Q: The target is the putative type II restriction enzyme MjaVIP from Methanocaldococcus jannaschii: MLHFGGFIMEINHISKILEKEREEYIRNKVEEYLKQGFSKDDAVNKANQSWRTYIGHRIQDVIYNLLKKFLKDSGLKVTTDKALNNRNLPEELDKVKRLIAINYGEYLFLPDADVIVYKVENNDIKIIAIISVKNSFRERRFETTYWKLKLKESPVTSHIKVFLATPDKDNEISYKCPNGKPKKMRIILEYELDGIYFLKEDFEETEKAKHFGKIVEDIIEISKKL

The starting design is an 83-residue minibinder: SDLEKRAEMLIEFAEYLIRLAEELLEYGRPKFAIEWLKMAVRFLQLALELARKNNLDELAERIEKLIERAKELIERAEKIKES

Structure prediction before any mutation:
């Protein structure tokens, strides 16, 4: 059996190399924003926001493609919230969209799920899991837990697993407080979510907090029970 | 076989990374392209190990050619980075 531990080490390595490229990216963006007339402080803030958006999308793309390739032979399909927001959806994806939508009276909203895993059996679609991909937790850090709570409110969505995948490169949820306790954000995320999957080695493993290399195995097991 | 399927999955992922790296080179991002290509080479080396352990000679030869292609792209990207 192929072990996924090597993939996690390679993903962490690439994240660190992309951090080394960050300086040049930020410098060039600051220069660009200064030419547009922004103050130095505003230019730096905008450049950092630009980098975070850029690197976040790259990590999400890698995770999507890993899951798509490694889940394929188990009969599991993978899509994204961006694909579900397209105007001309194939029938299959339109059904996926309807199955995860949250009802707010006369309006339907999609959870902010980056990656959605589902299966098709006997012409039925079953949503297995959604995975939120977070590079850092500076903004909207409990958004994923909100969507888990909303999905739990309905019997048609309460089975859907909600996972968080993160490199946690600023150690915001992987490291403990100085007194040895887990950080409050870690405690809440681990309690509310079905799993946290780290794209690095340096964290305390628990029943719900695992290396990302375990996510494929876990999803396959869940799908067998549905 | 299961091992052949796993080698094929590693090859497919490496080929994806190579295509991503080629797009990054067109965007003028050779440093990022080099890192994706290095990752592709590592996945191909894992697939090659699986192929050799199981005497899959045709698959091993295919993987070796992909490794050489990825290494050529790294060299091209290094030249773009230096210019």
């Amino acid at each position: 059996m192929l072990h996924f531990g090597g993939f996690i080490m390679e993903i962490n390595h690439i994240s660190k190399i992309l951090e080394k490229e960050r300086e040049e990216y930020i410098r060039n963006k600051v220069e660009e924003y200064l030419k547009q007339g922004f103050s130095k402080d505003d230019a730096v803030n905008k450049a950092n926001q630009s980098w975070r958006t850029y690197i976040g999308h790259r990590i999400q793309d890698v995770i999507y493609n890993l899951l798509k390739k490694f889940l394929k032979d188990s009969g599991l399909k993978v899509t994204t919230d961006k694909a579900l927001n397209n105007r001309n959806l194939p029938e299959e994806l339109d059904k996926v969209k309807r199955l995860i939508a949250i009802n707010y009276g006369e309006y339907l909203f999609l959870p902010d799920a980056d990656v959605i895993v589902y299966k098709v059996e006997n012409n039925d679609i079953k949503i297995i899991a959604i995975i939120s991909v977070k590079n850092s937790f500076r903004e909207r850090r409990f958004e994923t837990t909100y969507w888990k709570l909303k999905l739990k409110e309905s019997p048609v969505t309460s089975h859907i697993k909600v996972f968080l995948a993160t490199p946690d490169k600023d150690n915001e949820i992987s490291y403990k407080c100085p007194n040895g306790k887990p950080k409050k954000m870690r405690i809440i995320l681990e309690y509310e979510l079905d799993g946290i999957y780290f794209l690095k080695e340096d964290f305390e493993e628990t029943e719900k907090a695992k290396h990302f290399g375990k996510i494929v195995e876990d999803i396959i097991e869940i799908s067998k029970k549905l | 076989s299961d091992l052949e399927k796993r080698a094929e999955m590693l090859i497919e992922f490496a080929e994806y990374l190579i295509r991503l790296a080629e797009e990054l080179l067109e965007y003028g991002r050779p440093k990022f392209a080099i890192e994706w290509l290095k990752m592709a080479v590592r996945f191909l080396q894992l697939a090659l190990e699986l192929a050799r352990k199981n005497n899959l000679d045709e698959l091993a030869e295919r993987i070796e050619k992909l490794i050489e292609r990825a290494k050529e792209l790294i060299e091209r990207a290094e030249k773009i980075k230096e210019s």

What is the site like?

A: It is mostly helical. Hydrophobic target residues such as Phe7, Ile14, Ile17, Val62 and Phe70 lie among charged ones, including Glu10, Lys20, Arg58 and Asp73. All structures and outcomes here are computed, not measured. Each step mutates the template, the best binder so far.

Q: What do E35T and R42H do in helix 2?

A: The starting design has no reliable placement on the target, so the contacts of its Glu35 and Arg42 are unknown. The predicted effect is neutral. The variant is just as hard to place, and neither mutation is kept.

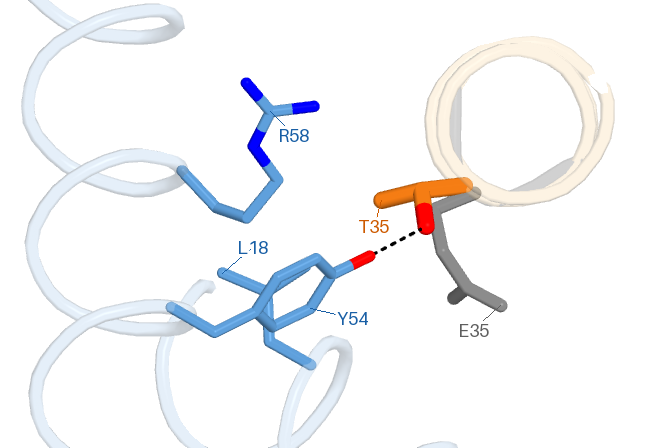
E35T with target Leu18, Tyr54 and Arg58, the old binder overlaid on the new pose (old side chain gray, new orange, target blue). Here and below, any dashes link polar atoms that lie close in one sampled model; a bond that most other predictions lack is treated as absent in the text.

Q: And L20W in helix 1 with M39L in helix 2?

A: Binder Leu20 and Met39 have no assignable partners either. This variant fares equally poorly in silico. It offers no dependable pose to interpret, and the template stays.

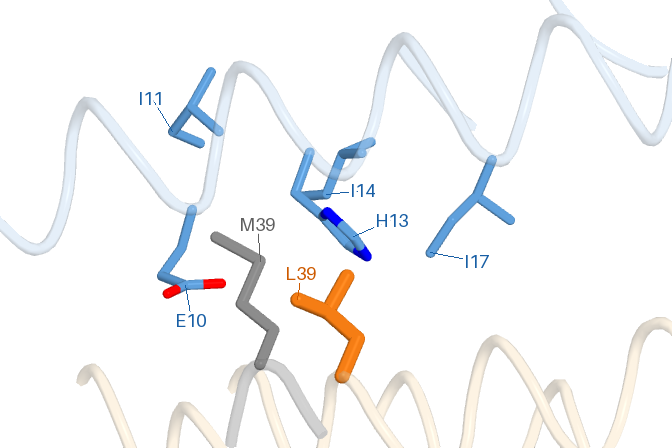
M39L with target Glu10, His13, Ile14 and Ile17.

Q: What about Y27E in helix 1 with R42K?

A: Again the old contacts are unknown. The variant is far more likely to bind, by the model, and becomes the template. A pose emerges in which Lys42 packs against target Glu10 and forms a salt bridge, while Glu27 grazes target Tyr54. Charge pairing may help, but neither mutation can be credited alone.

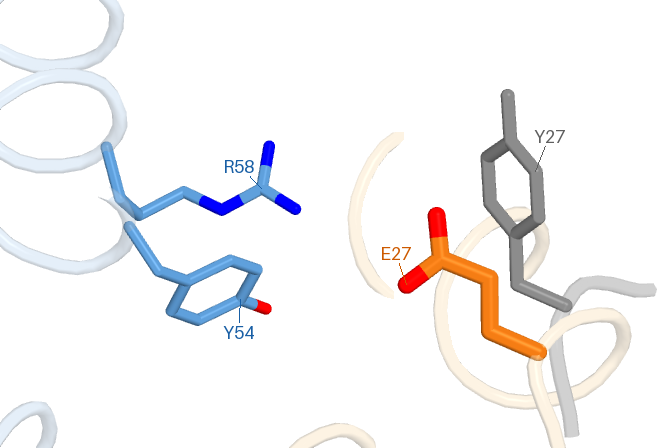
Y27E with target Tyr54 and Arg58.

Q: How do K42R, L46E and L50E fare in helix 2?

A: Lys42 pairs with target Glu10, Leu46 rests on target Phe7, and Leu50 has no lasting partner. The combination underperforms in silico and is dropped. Arg42 keeps the salt bridge and Glu46 still meets Phe7, where a carboxylate probably suits the aromatic ring less than leucine does.

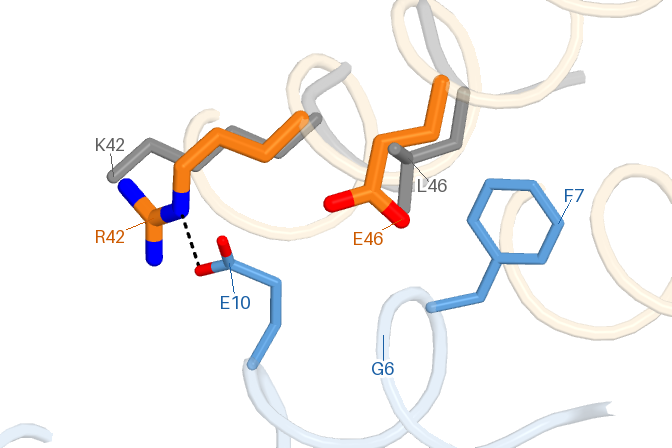
L46E and K42R with target Gly6, Phe7 and Glu10.

Q: What happens with M9Q in helix 1 and K31Y in helix 2?

A: Met9 touches target Leu2, Phe70 and Asp73, and Lys31 forms a salt bridge with target Glu24. The predicted effect is about neutral, so the template stands. Gln9 hydrogen-bonds to Asp73 and the Phe70 backbone, while Tyr31 only leans on Glu24. The new bonds and lost bridge may cancel.

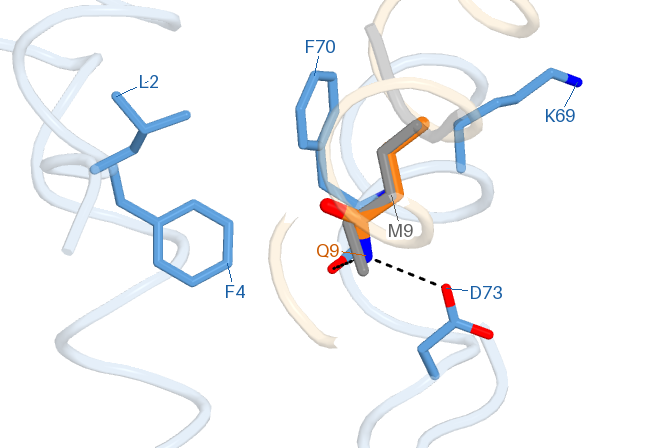
M9Q with target Leu2, Phe70 and Asp73.

Q: And M9Q with K5H, also in helix 1?

A: Lys5, like Met9, lies against target Asp73. By the model, this variant is about as likely to bind, and it is not kept. Gln9 makes the same hydrogen bonds, but His5 only brushes Asp73 and binder Glu12 loses its packing against target Lys69, possibly offsetting them.

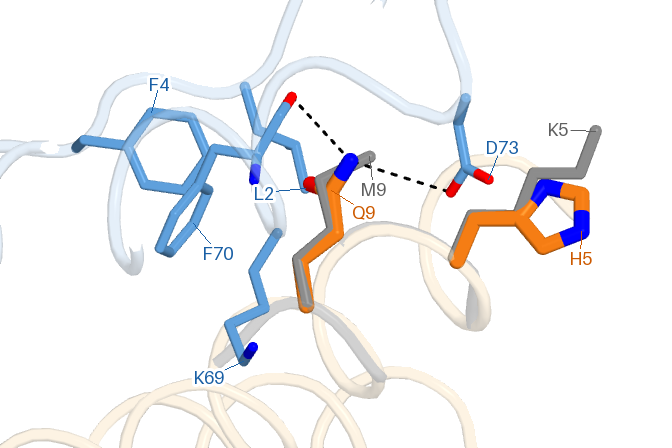
M9Q and K5H with target Lys69, Phe70 and Asp73.

Q: What does M9Q do alone?

A: Met9 meets target Leu2, Phe70 and Asp73 through packing only. The predicted effect is positive, and Gln9 joins the template. It still rests on Phe70, while hydrogen-bonding to that residue's backbone and to Asp73. An amide plausibly suits this partly polar spot because it donates hydrogen bonds, which methionine's side chain cannot.

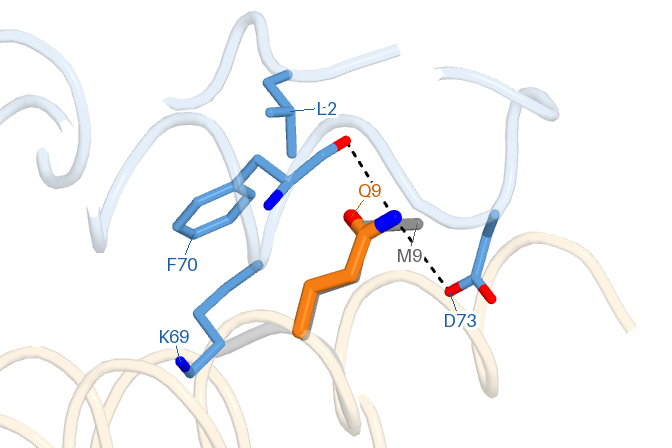
M9Q with target Leu2, Lys69, Phe70 and Asp73.

Q: What about Q9M, its neighbor L10F, and K42R?

A: Gln9 holds those bonds, Leu10 touches target Phe70, and Lys42 pairs with target Glu10. This step slightly underperforms in silico and is discarded. Phe10 reaches target Phe7 as well as Phe70, and Arg42 retains the bridge. Met9 forfeits the hydrogen bonds, which may outweigh the added packing.

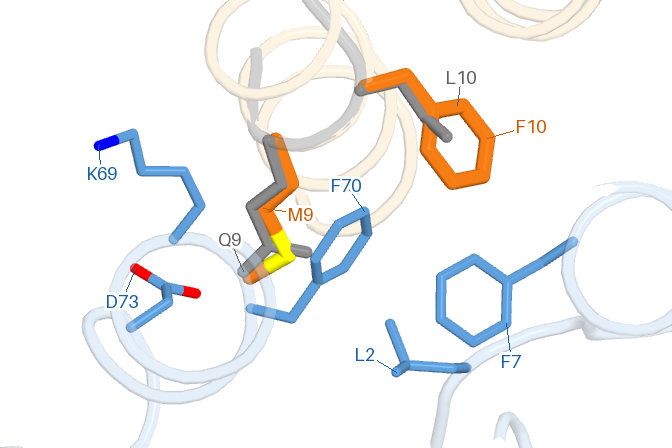
Q9M and L10F with target Phe7, Phe70 and Asp73.

Q: How do E12L and Y16H in helix 1 fare with L50N?

A: Glu12 touches target Lys69 and forms a salt bridge with Lys72. Tyr16 hydrogen-bonds to target Asp61 and lies across Val62 and Asn65, while Leu50 has no regular contact. The variant is far less likely to bind, by the model, and is dropped. No reliable pose remains. Losing the helix 1 interactions is a likely cause, though the mutations cannot be separated.

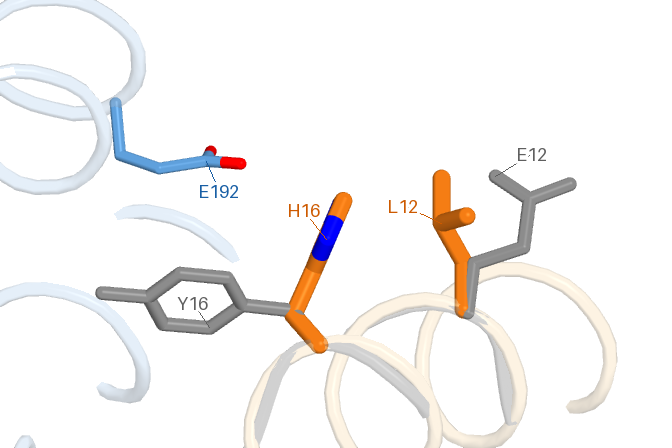
Y16H and E12L with target Glu192, the old binder overlaid on the new pose.

Q: And R6I and Q9Y in helix 1, with F32Y in helix 2?

A: Arg6 touches target Met1, Gln9 bonds to target Phe70 and Asp73, and Phe32 covers target Ile17, Leu18, Glu21 and Tyr54. The predicted effect is strongly negative, so the template holds. Ile6 meets target Leu2 and Phe4, and Tyr9 keeps the Asp73 bond but loses the backbone one. Tyr32 sits against target Lys20 and Glu21 and hydrogen-bonds to Glu24. Binder Trp36 and Met39 also lose contacts, so poorer hydrophobic packing may contribute.

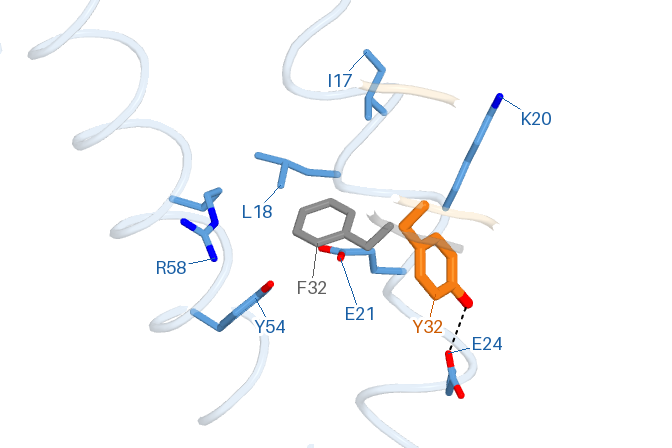
F32Y with target Ile17, Leu18, Lys20, Glu21 and Glu24.

Q: What comes of L17V in helix 1 with M39L, K42R and L46M?

A: Binder Leu17 has no consistent target contact. Met39 touches target His13, Ile14 and Ile17, Lys42 pairs with target Glu10, and Leu46 meets target Gly6 and Phe7. The set slightly outperforms the template in silico, and all four carry forward. Leu39 rests on target Glu10 and Ile17, Arg42 keeps the bridge, Met46 touches Phe7, and Val17 stays uninvolved. These contacts do not explain the small gain.

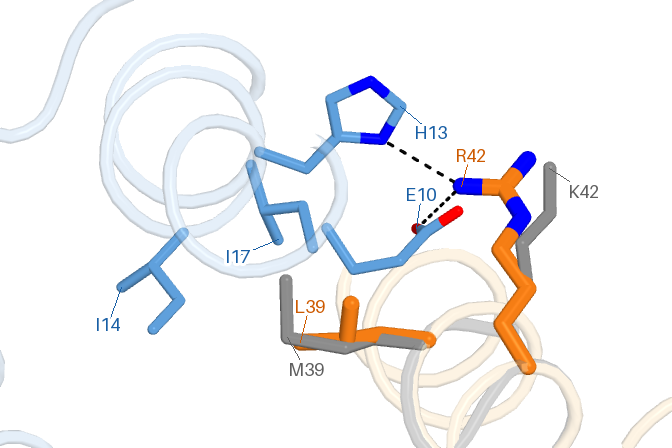
M39L and K42R with target Glu10, His13, Ile14 and Ile17.

Q: What about V17L with E35L?

A: Val17 has no regular partner, while Glu35 lies on target Ile17 and forms a salt bridge with target Lys20. The model makes this variant far less likely to bind, and it is discarded. Binder Leu17 gains no partner, Leu35 meets target Ile14 and Ile17, and the pose shifts, with binder Trp36 leaving target Ile17 and Leu18. The salt bridge may be what keeps helix 2 aligned.

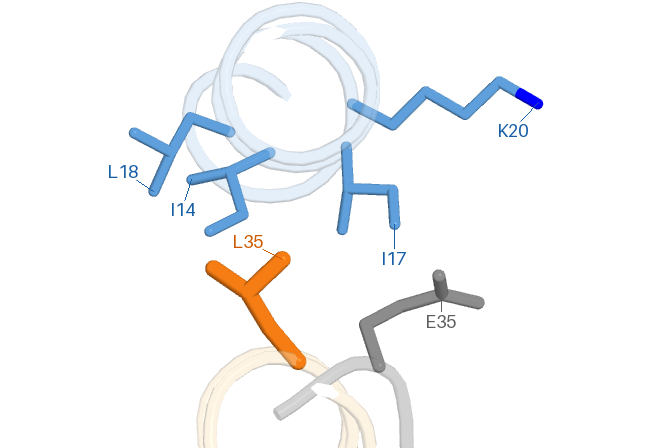
E35L with target Ile14, Ile17, Leu18 and Lys20.

Q: And V17L with K5H?

A: Val17 still lacks a partner, and Lys5 leans on target Asp73. Performance in silico is about unchanged, as is the template. His5 also meets Asp73, and Leu17 remains uninvolved. V17L thus seems tolerated, pointing to E35L as the main cause of the previous loss.

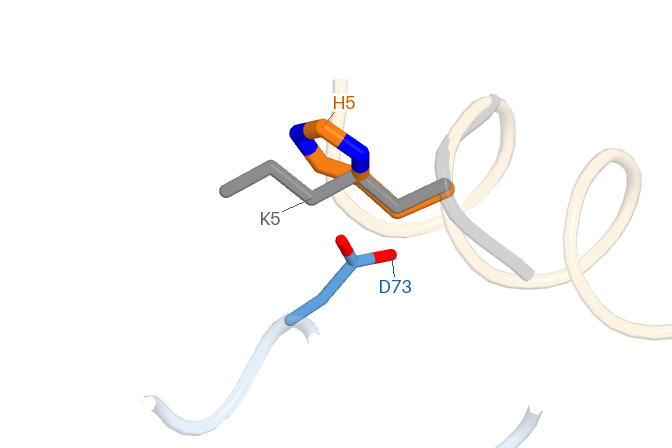
K5H with target Asp73.

Q: How does L24Y in helix 1 fare with F32I and K53E in helix 2?

A: Leu24 grazes target Tyr54 and Arg58, Phe32 now rests on target Glu21, and Lys53 has no lasting contact. The predicted effect is roughly neutral, and none is kept. Tyr24 hydrogen-bonds to target Glu21, Tyr54 and Arg58, Ile32 meets target Ile17 and Glu21, and Glu53 brushes target Met1. The new bonds may merely repay the cost of removing water from polar groups.

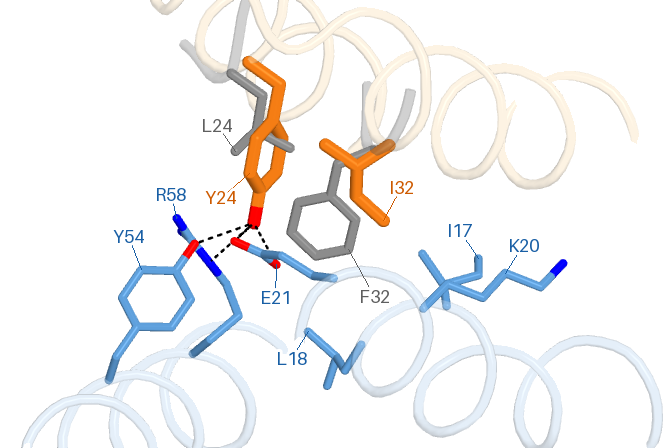
F32I and L24Y with target Ile17, Glu21, Tyr54 and Arg58.

Q: Which design is best overall?

A: The template carrying M9Q, L17V, Y27E, M39L and L46M, with its original Arg42 restored. It has a confident predicted interface and, by the model, is far more likely to bind than the start: SDLEKRAEQLIEFAEYVIRLAEELLEEGRPKFAIEWLKLAVRFLQMALELARKNNLDELAERIEKLIERAKELIERAEKIKES

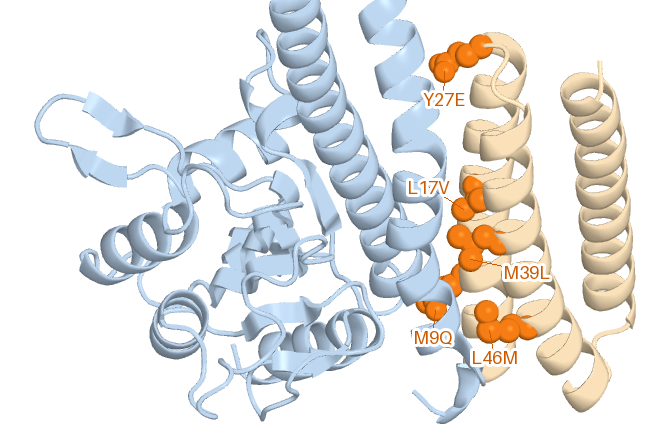
The final complex, target pale blue and binder pale orange, with side chains that differ from the start as orange spheres.

Q: What does this target want from a binder?

A: On helix 1, the predictions favor an amide at position 9, bonding to target Asp73 and the Phe70 backbone. They also favor keeping acidic Glu12 beside target Lys72, and aromatic Phe13 and Tyr16 over target Val62 and Asn65, with Tyr16 bonding to Asp61. Glu27 is worth retaining, since it arrives with the pose and the accompanying Lys42 proves replaceable, though contacts do not explain its role.

On helix 2, they favor hydrophobic side chains at positions 32, 36, 39, 43 and 46, along the target helix from Phe7 to Glu21. Beside these sit an acid at 35 for target Lys20 and either lysine or arginine at 42 for target Glu10.

The predictions argue against leucine at 35 and, on evidence from combined mutations only, against an acid at 46, tyrosines at 9 and 32, or replacing Glu12 and Tyr16 together.